# Tuning a nanobody against a Bacteroidota endonuclease

The surface this nanobody covers on its target, an endonuclease from Bacteroidota, includes a strand near the C-terminus, the loops at either end of it, and parts of two helices. It mixes hydrophobic side chains with polar groups and exposed backbone.

Target sequence: MLAEQEAVLFLTQKGHTILQRNWRFKALEIDIISQIGPYIVFTEVKRISSFSPKALQEKINSVKQTRLMRAAAEYMRIFVTADMEYRFDVICYSKNANPIHIEAAFYPNI

Starting nanobody: QVQLQESGGGLVQAGGSLRLSCAASGSISSKDVMGWYRQAPGKQREFVAISPSGSSLYAGSVKGRFTISRDNAKNTVYLQMNSLEPEDTAVYYCNVQKGYSSYWGQGTQVTVSA

This is the structural model for those sequences.
């Protein structure tokens, strides 16, 4: 919750318009849905104890990519009438460091 | 303000290697995140590698083949690309995340021929 609230502020300050938070469809959930420029952006927020290379890689690998992609496809079908692009971002938070924002961390066709 | 200039792109045969460089002008600290993204024709720009605070993180498609490194004294980030494949053909962009700001270079073309 607190990390997600900080991620919303972080994205807003980077120019995103926040469209949804904790959007649920059946058993699928997306932490933050936003828009920037030509993109609808689906963001997963992860808390991490340190930014070591191994810990970062494990957190990125732990994203439930298939579930996130299915939820994103449903959001796009239901709510987006324009032919817009979309992408998946990851934001990692650690207590004593600035967040790390990974834009387009993975693709829908993976 | 941060300005980024990429170099080191070019044409290489499959299996070959290239080393990209990106020099940053302006104030960059070791806390800033430097990294590489790429955009193939007709596709979205995608994550390749980042180097936050002495760490490194790679996209799955390049892990084991690409190595990111940085020289903080020169405000420069490098991408060593080995075992290149035609699918690695793209414009490679340098990126710096400094607090809430994100800075991008103009890109350098990498072309990998079969």
């Amino acid at each position: 919750m607190l990390a997600e609230q900080e991620a919303v502020l972080f994205l807003t300050q980077k120019g995103h318009t926040i469209l949804q938070r904790n959007w649920r469809f059946k058993a699928l959930e997306i932490d933050i849905i936003s828009q920037i420029g030509p993109y609808i952006v689906f963001t997963e927020v992860k808390r991490i104890s340190s930014f070591s290379p191994k810990a970062l890689q494990e957190k990125i690998n732990s994203v439930k990519q298939t579930r996130l992609m299915r939820a994103a496809a449903e959001y796009m079908r239901i709510f987006v009438t324009a032919d817009m692009e979309y992408r998946f971002d990851v934001i990692c938070y650690s207590k004593n460091a600035n967040p790390i924002h990974i834009e387009a961390a993975f693709y829908p066709n993976i | 303000q941060v300005q980024l200039q990429e170099s080191g792109g070019g044409l290489v045969q499959a299996g070959g290697s290239l080393r990209l460089s990106c020099a940053a002008s302006g104030s960059i600290s070791s806390k800033d995140v430097m990294g590489w993204y790429r955009q193939a024709p007709g596709k979205q720009r995608e994550f390749v590698a980042i180097s936050p605070s002495g760490s490194s993180l790679y996209a799955g498609s390049v892990k084991g083949r690409f190595t990111i490194s940085r020289d903080n004294a020169k405000n420069t980030v490098y991408l060593q690309m080995n075992s290149l494949e035609p699918e690695d053909t793209a414009v490679y962009y340098c990126n710096v995340q400094k607090g809430y700001s994100s800075y991008w270079g103009q890109g350098t073309q990498v072309t990998v021929s079969a």

The structures and binding outcomes here all come from computation, and none has been measured. Numbering runs sequentially along each chain, not by an antibody scheme.

At the start, the binder's framework residues Tyr37 and Phe47 sit against the target's Ile102 to Ala105 stretch. CDR2 lies across the target's Pro53, Leu56, Ile60 and Ile100, while CDR3 reaches its His101, Phe10 and Gln13. Each step applies one or more swaps to the best design so far.

## CDR2 and the hydrophobic patch

Step 1 is P52A/S53H, which is predicted to perform better against the target than the starting design. The binder's Ser53 has no steady partner, whereas His53 rests against the target's Phe51, Asn98 and Ile100 and hydrogen-bonds to the Asn98 backbone. Ala52 gives up proline's contact with target Leu56 but keeps Ile100. A ring filling unused space is a plausible reason, though the swaps arrive together. Both are kept.

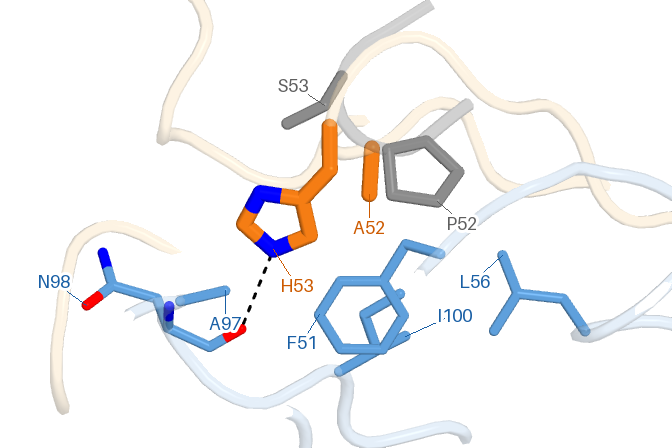
P52A/S53H near target Phe51, Asn98 and Ile100, with old side chains gray, new ones orange and target residues blue. Dashes in these pictures mark polar contacts in a single prediction; the text counts only contacts that most of the models share.

Step 2 is L57Y. Should it be adopted, the target is expected to be held more tightly. Like the leucine, binder Tyr57 meets the target's Gln57 and Ile60, but it trades Leu56 for Ile102. Nearby, binder Ser55 gains hydrogen bonds to the backbone of target Ser52, Pro53 and Ala55, although His53 loses its bond to Asn98. The broad ring may seat the whole loop better. Tyr57 carries forward.

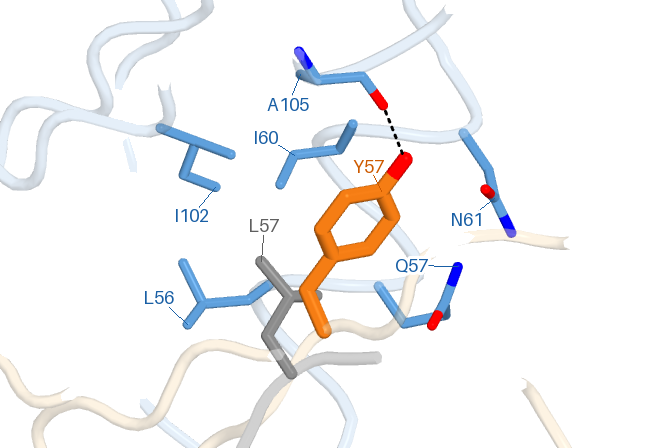
L57Y beside target Leu56, Gln57, Ile60 and Ile102.

In step 3, if I50F/Y57R is introduced, predicted binding weakens sharply. Binder Ile50 and Tyr57 both lean on target Ile102 beforehand, and the variant has no reliable placement from which to read new contacts. Extra bulk or a charge on this greasy patch could be responsible. Neither swap is kept.

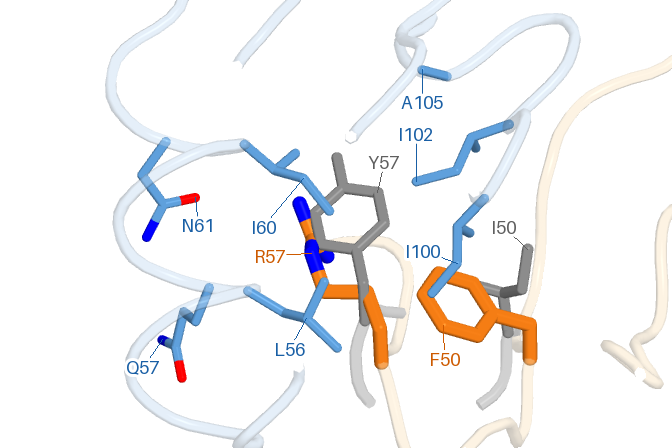
I50F/Y57R around target Ile60, Ile100 and Ile102.

## The rim and the N-terminal helix

Step 4 is Y58N/S102P, whose predicted affinity probably stays level with the best design so far. Binder Tyr58 only grazes target Gln57, and Ser102 only grazes Lys14. Their replacements find no lasting partner, and binder Tyr57 loses Ile102. These rim positions seem to contribute little, and the design stays as it was.

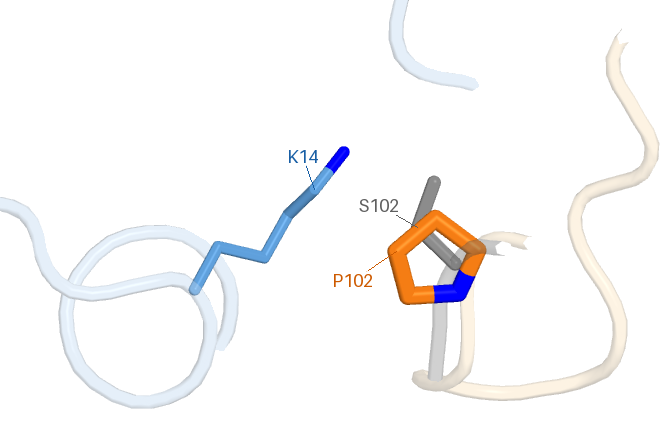
S102P near target Lys14.

In step 5, S56L/Y100V is modelled as outperforming the best design so far. Binder position 56 keeps its backbone hydrogen bond to target Pro53. Val100 retains tyrosine's contacts with Phe10 and Gln13 on the target's N-terminal helix, but drops Leu9 and a hydrogen bond to Glu6. Binder His53 regains its bond to the Asn98 backbone. The contacts don't clearly explain the gain or assign it to either swap. Both go forward.

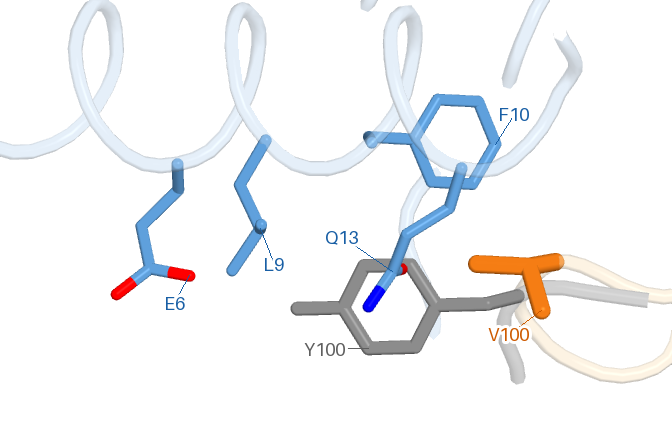
Y100V facing target Glu6, Leu9, Phe10 and Gln13.

## The CDR2 tip

Step 6 tries G54T/S55G, with which the target should be held more weakly, according to the prediction. Binder Ser55 had been hydrogen-bonding to the target backbone at Ser52, Pro53, Ala55 and Leu56. Gly55 has no hydroxyl and merely brushes Phe51. Thr54 gains contact with target Phe51, while binder His53 loses both Phe51 and Ala97. The missing serine network is a likely cost, though the glycine at 54 may matter too. The pair is dropped.

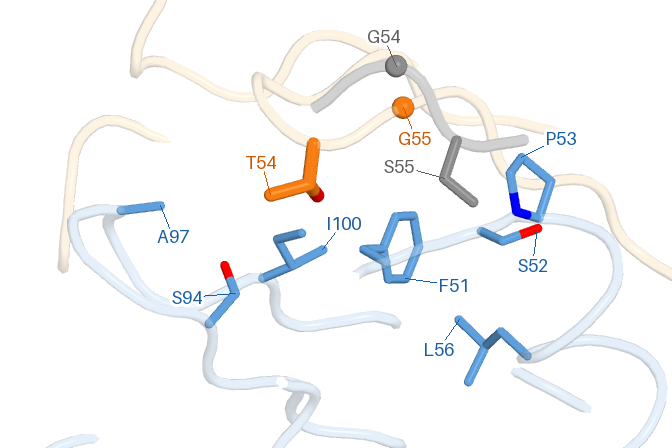
G54T/S55G beside target Phe51, Ser52, Pro53 and Leu56.

Step 7 introduces H53G/L56G, and computed binding weakens. Binder Gly53 makes none of histidine's contacts with target Phe51, Ala97, Asn98 and Ile100. Gly56 loses the backbone bond to Pro53, and Ser55 loses much of its network. New contacts from binder Tyr58 and Lys63 to target Gln57 apparently cannot make up for an emptier, perhaps floppier tip. The glycines are not kept.

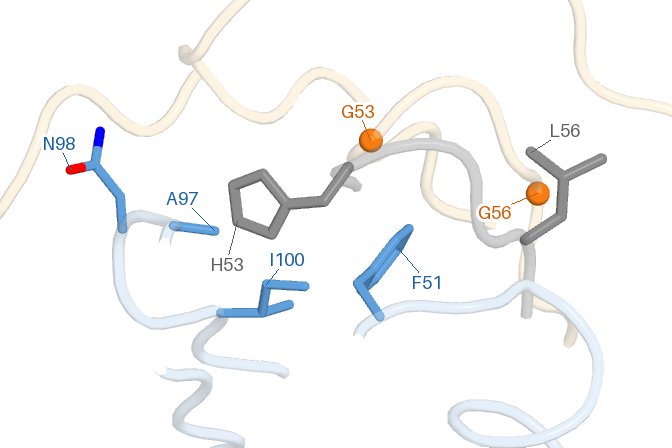
H53G/L56G with target Phe51, Ala97, Asn98 and Ile100.

## Edge and center of the CDR contacts

For step 8, Y58W/G99T, predicted affinity probably sinks below the best design so far. Binder Trp58 skims target Gln57 just as tyrosine does. Thr99 keeps glycine's faint contacts with target Phe10 and Asn98 and adds Pro99, while the binder's Leu56 backbone gains a bond to Gln57. None of this explains the drop, though a branched residue could strain CDR3 where glycine fits. Both swaps are set aside.

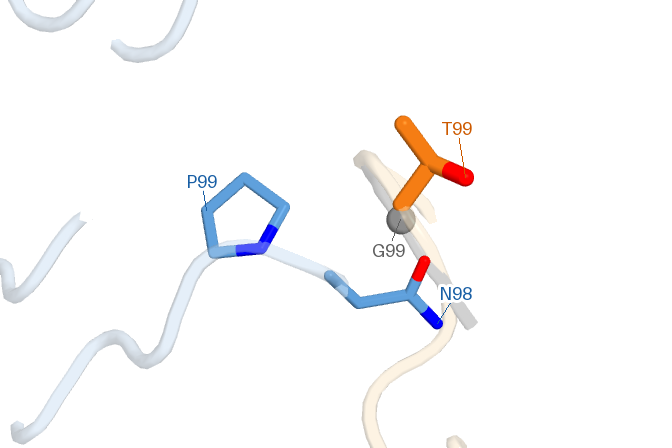
G99T next to target Asn98 and Pro99.

Step 9 is H53D/S55D, predicted to perform far worse than the best design so far. The binder shifts on the target. Its Asp53 only brushes target Asn96, and Asp55 sits against Pro53 without serine's hydrogen bonds. Binder Leu56 loses its backbone bond, and Tyr57 leaves target Gln57 and Ile60 for Pro53. Carboxylates cannot donate hydrogen bonds to backbone carbonyls and are costly to bury, which probably makes them a poor match here. The variant is discarded.

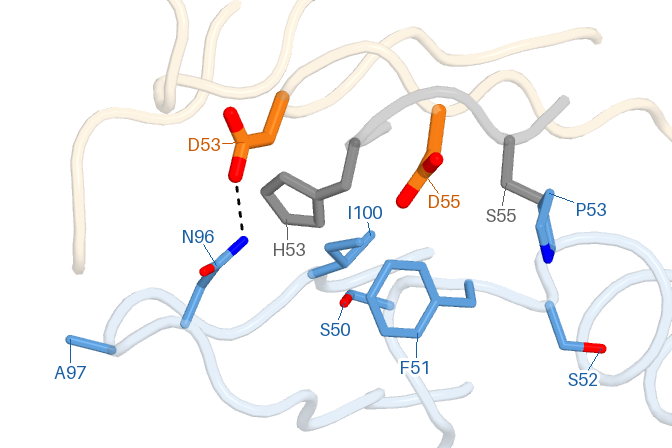
H53D/S55D among target Phe51, Pro53, Asn96 and Ile100.

With Y57I/Q97M in step 10, the expected hold on the target is much weaker. In the best design so far, binder Tyr57 covers target Leu56, Gln57 and Ile60, and binder Gln97 lies against His101 and hydrogen-bonds to its backbone. The variant cannot be placed with confidence. Isoleucine lacks the ring's reach and methionine lacks the amide, so either could be at fault. Neither stays.

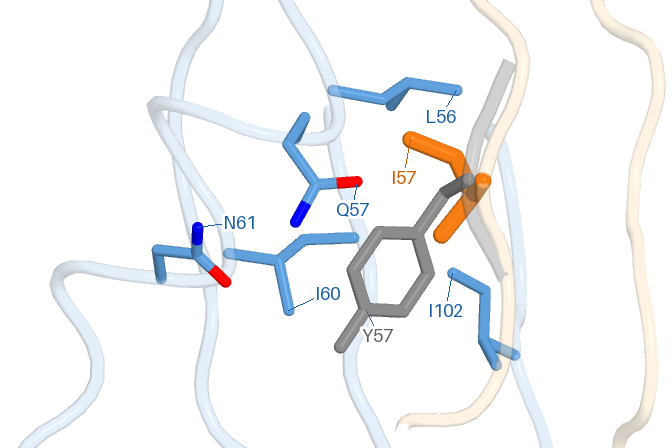
Y57I, laid onto the earlier design's pose, with target Leu56, Gln57 and Ile60.

If L56I/Y57F is introduced, as in step 11, binding is predicted to weaken. Binder Phe57 keeps target Leu56 but turns from Gln57 and Ile60 toward Ile48 and Ile102. Ile56 loses the backbone bond to target Pro53, and the binder's His53 and Ser55 lose hydrogen bonds too. Without its hydroxyl the ring may settle deeper and pull the loop along, or the branched Ile56 may distort it. The earlier residues remain.

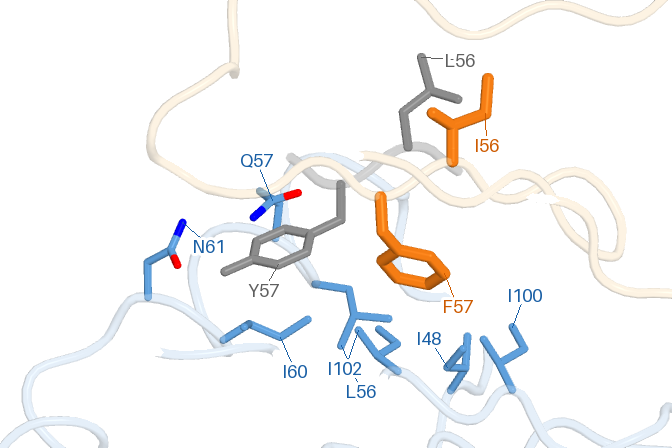
L56I/Y57F near target Ile48, Leu56, Ile60 and Ile102.

## CDR3 along the target's loop and helix

Step 12 is K98R, and its computed affinity probably matches the best design so far. Lysine and arginine both make only glancing contact with target Asn98, which also picks up contacts from binder Lys31 and His53. One long, positive side chain seems as good as the other at this edge. Lys98 stays.

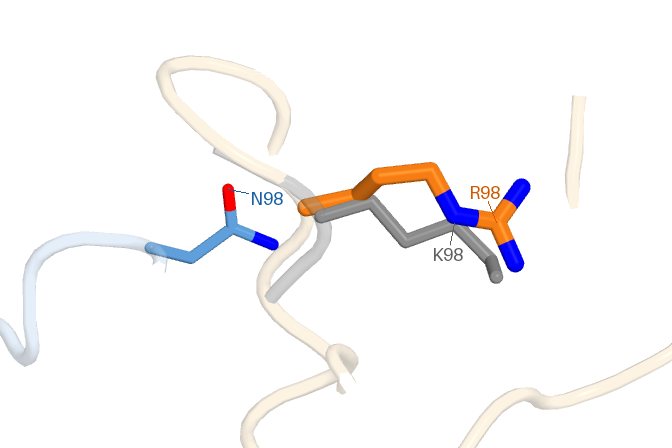
K98R beside target Asn98.

In step 13, G99I/V100F is predicted to fall far short of the best design so far. Binder Phe100 meets the same target Phe10 and Gln13 as valine, and Ile99 adds only a faint contact with Pro99, so the contacts don't account for the loss. Both variants that replace Gly99 fare worse, which suggests a need for glycine, but neither isolates it. This pair is left behind.

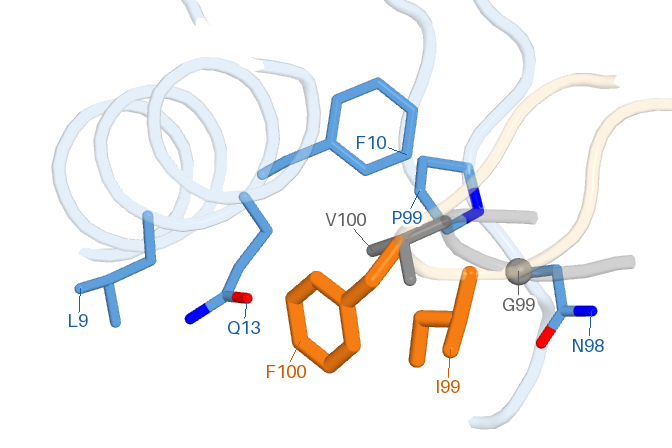
G99I/V100F facing target Phe10, Gln13, Asn98 and Pro99.

## CDR2 between target Phe51 and Ile60

Should L56V/Y57D be adopted in step 14, the modelled grip on the target is far weaker. No dependable complex emerges, so the fate of binder Leu56's backbone bond to target Pro53 is unknown. Aspartate would put a short, charged group where tyrosine covers target Leu56 and Ile60, a likely mismatch, though valine may contribute. Neither is carried forward.

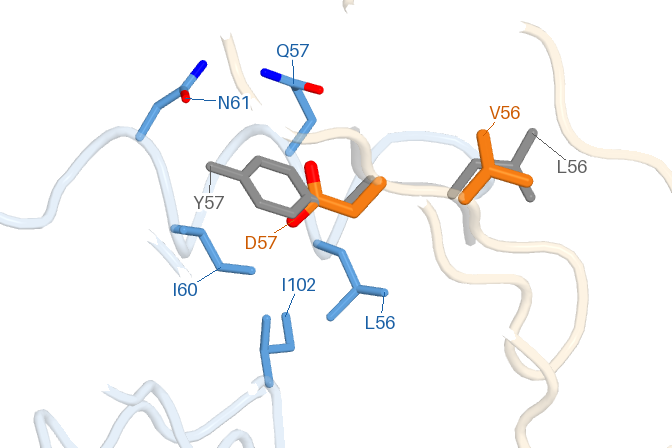
L56V/Y57D, laid onto the earlier design's pose, near target Leu56, Gln57 and Ile60.

Step 15 introduces H53V alone, and predicted binding weakens. Binder Val53 keeps target Phe51 but loses Ala97, Ile100 and the hydrogen bond to the Asn98 backbone. This isolates the position and suggests that a small hydrophobe cannot replace histidine's reach and polar ring. His53 stays.

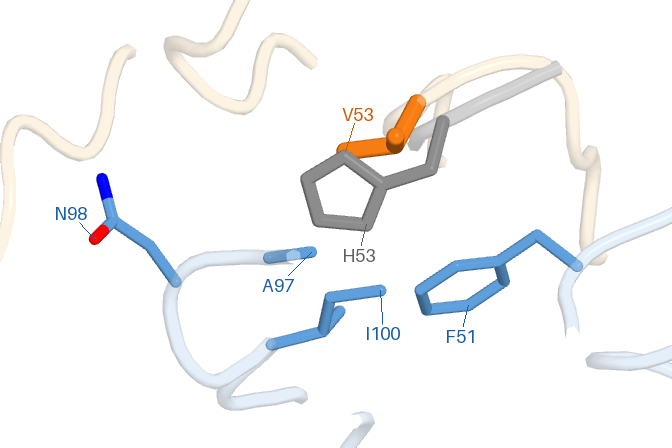
H53V among target Phe51, Ala97, Asn98 and Ile100.

For step 16, S55D/Y57F, predicted affinity probably falls far below the best design so far. Binder Asp55 lies against target Phe51 with none of serine's backbone bonds, and binder Leu56 loses its bond to Pro53. Phe57 keeps target Leu56 but trades Gln57 and Ile60 for Ile100. The drop is larger than in step 11, which also has Phe57, so the aspartate is a reasonable suspect. The pair is not kept.

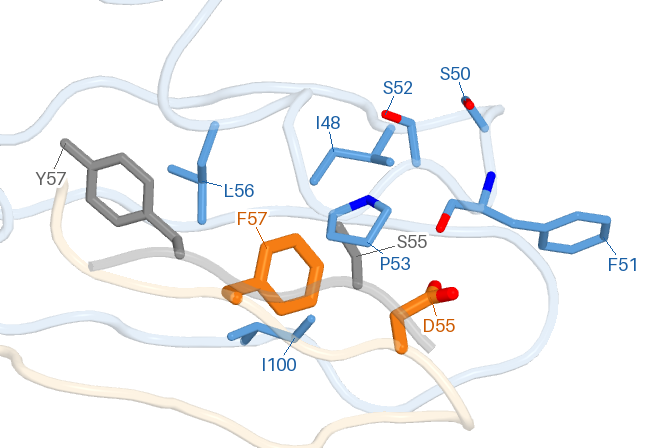
S55D/Y57F around target Phe51, Pro53, Leu56 and Ile100.

## The whole interface

The best design overall is the one from step 5, carrying P52A/S53H/S56L/L57Y/Y100V. It is predicted to bind far better than the start, with a confidently modelled interface.

Final nanobody: QVQLQESGGGLVQAGGSLRLSCAASGSISSKDVMGWYRQAPGKQREFVAISAHGSLYYAGSVKGRFTISRDNAKNTVYLQMNSLEPEDTAVYYCNVQKGVSSYWGQGTQVTVSA

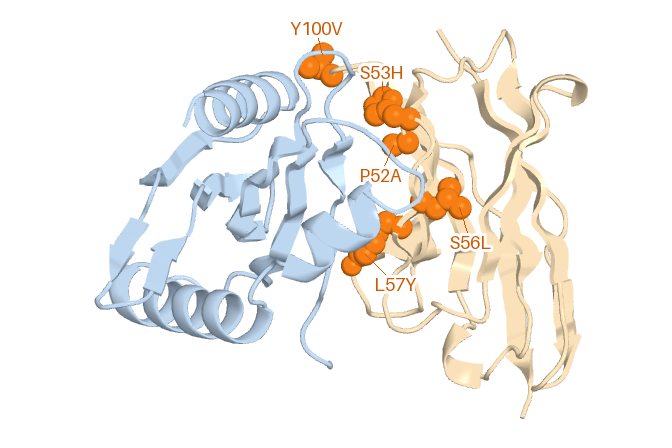
The final complex, with the target pale blue, the binder pale orange and side chains that differ from the start as orange spheres.

The predictions favor a CDR2 that covers hydrophobic surface while bonding to the target's exposed backbone. At binder position 53, that means histidine, spanning target Phe51, Ala97 and Ile100 and bonding to Asn98. At 57 it means tyrosine, over target Leu56, Gln57 and Ile60. These positions have the firmest evidence, since each is tested alone. Between them, paired swaps point to a small hydrogen-bond donor, serine, at 55, and to keeping the backbone bond from 56 to target Pro53.

In support, the binder's hydrophobic Val33, Phe47, Ile50 and Ala52 cover target Ile100 and Ile102. Binder Tyr37 and Arg45 engage target Glu103 through a backbone hydrogen bond and a salt bridge, Gln97 bonds to the His101 backbone, and a compact Val100 suffices against Phe10 and Gln13. Most of these are never varied alone, so their importance is inferred.

Binder positions 58, 98 and 102 tolerate some swaps without a predicted gain. The predictions argue against aspartate at 53, 55 or 57, arginine at 57, stripping the CDR2 tip down to glycines, and branched side chains in place of Gly99, with the caveat that each comes paired with another swap.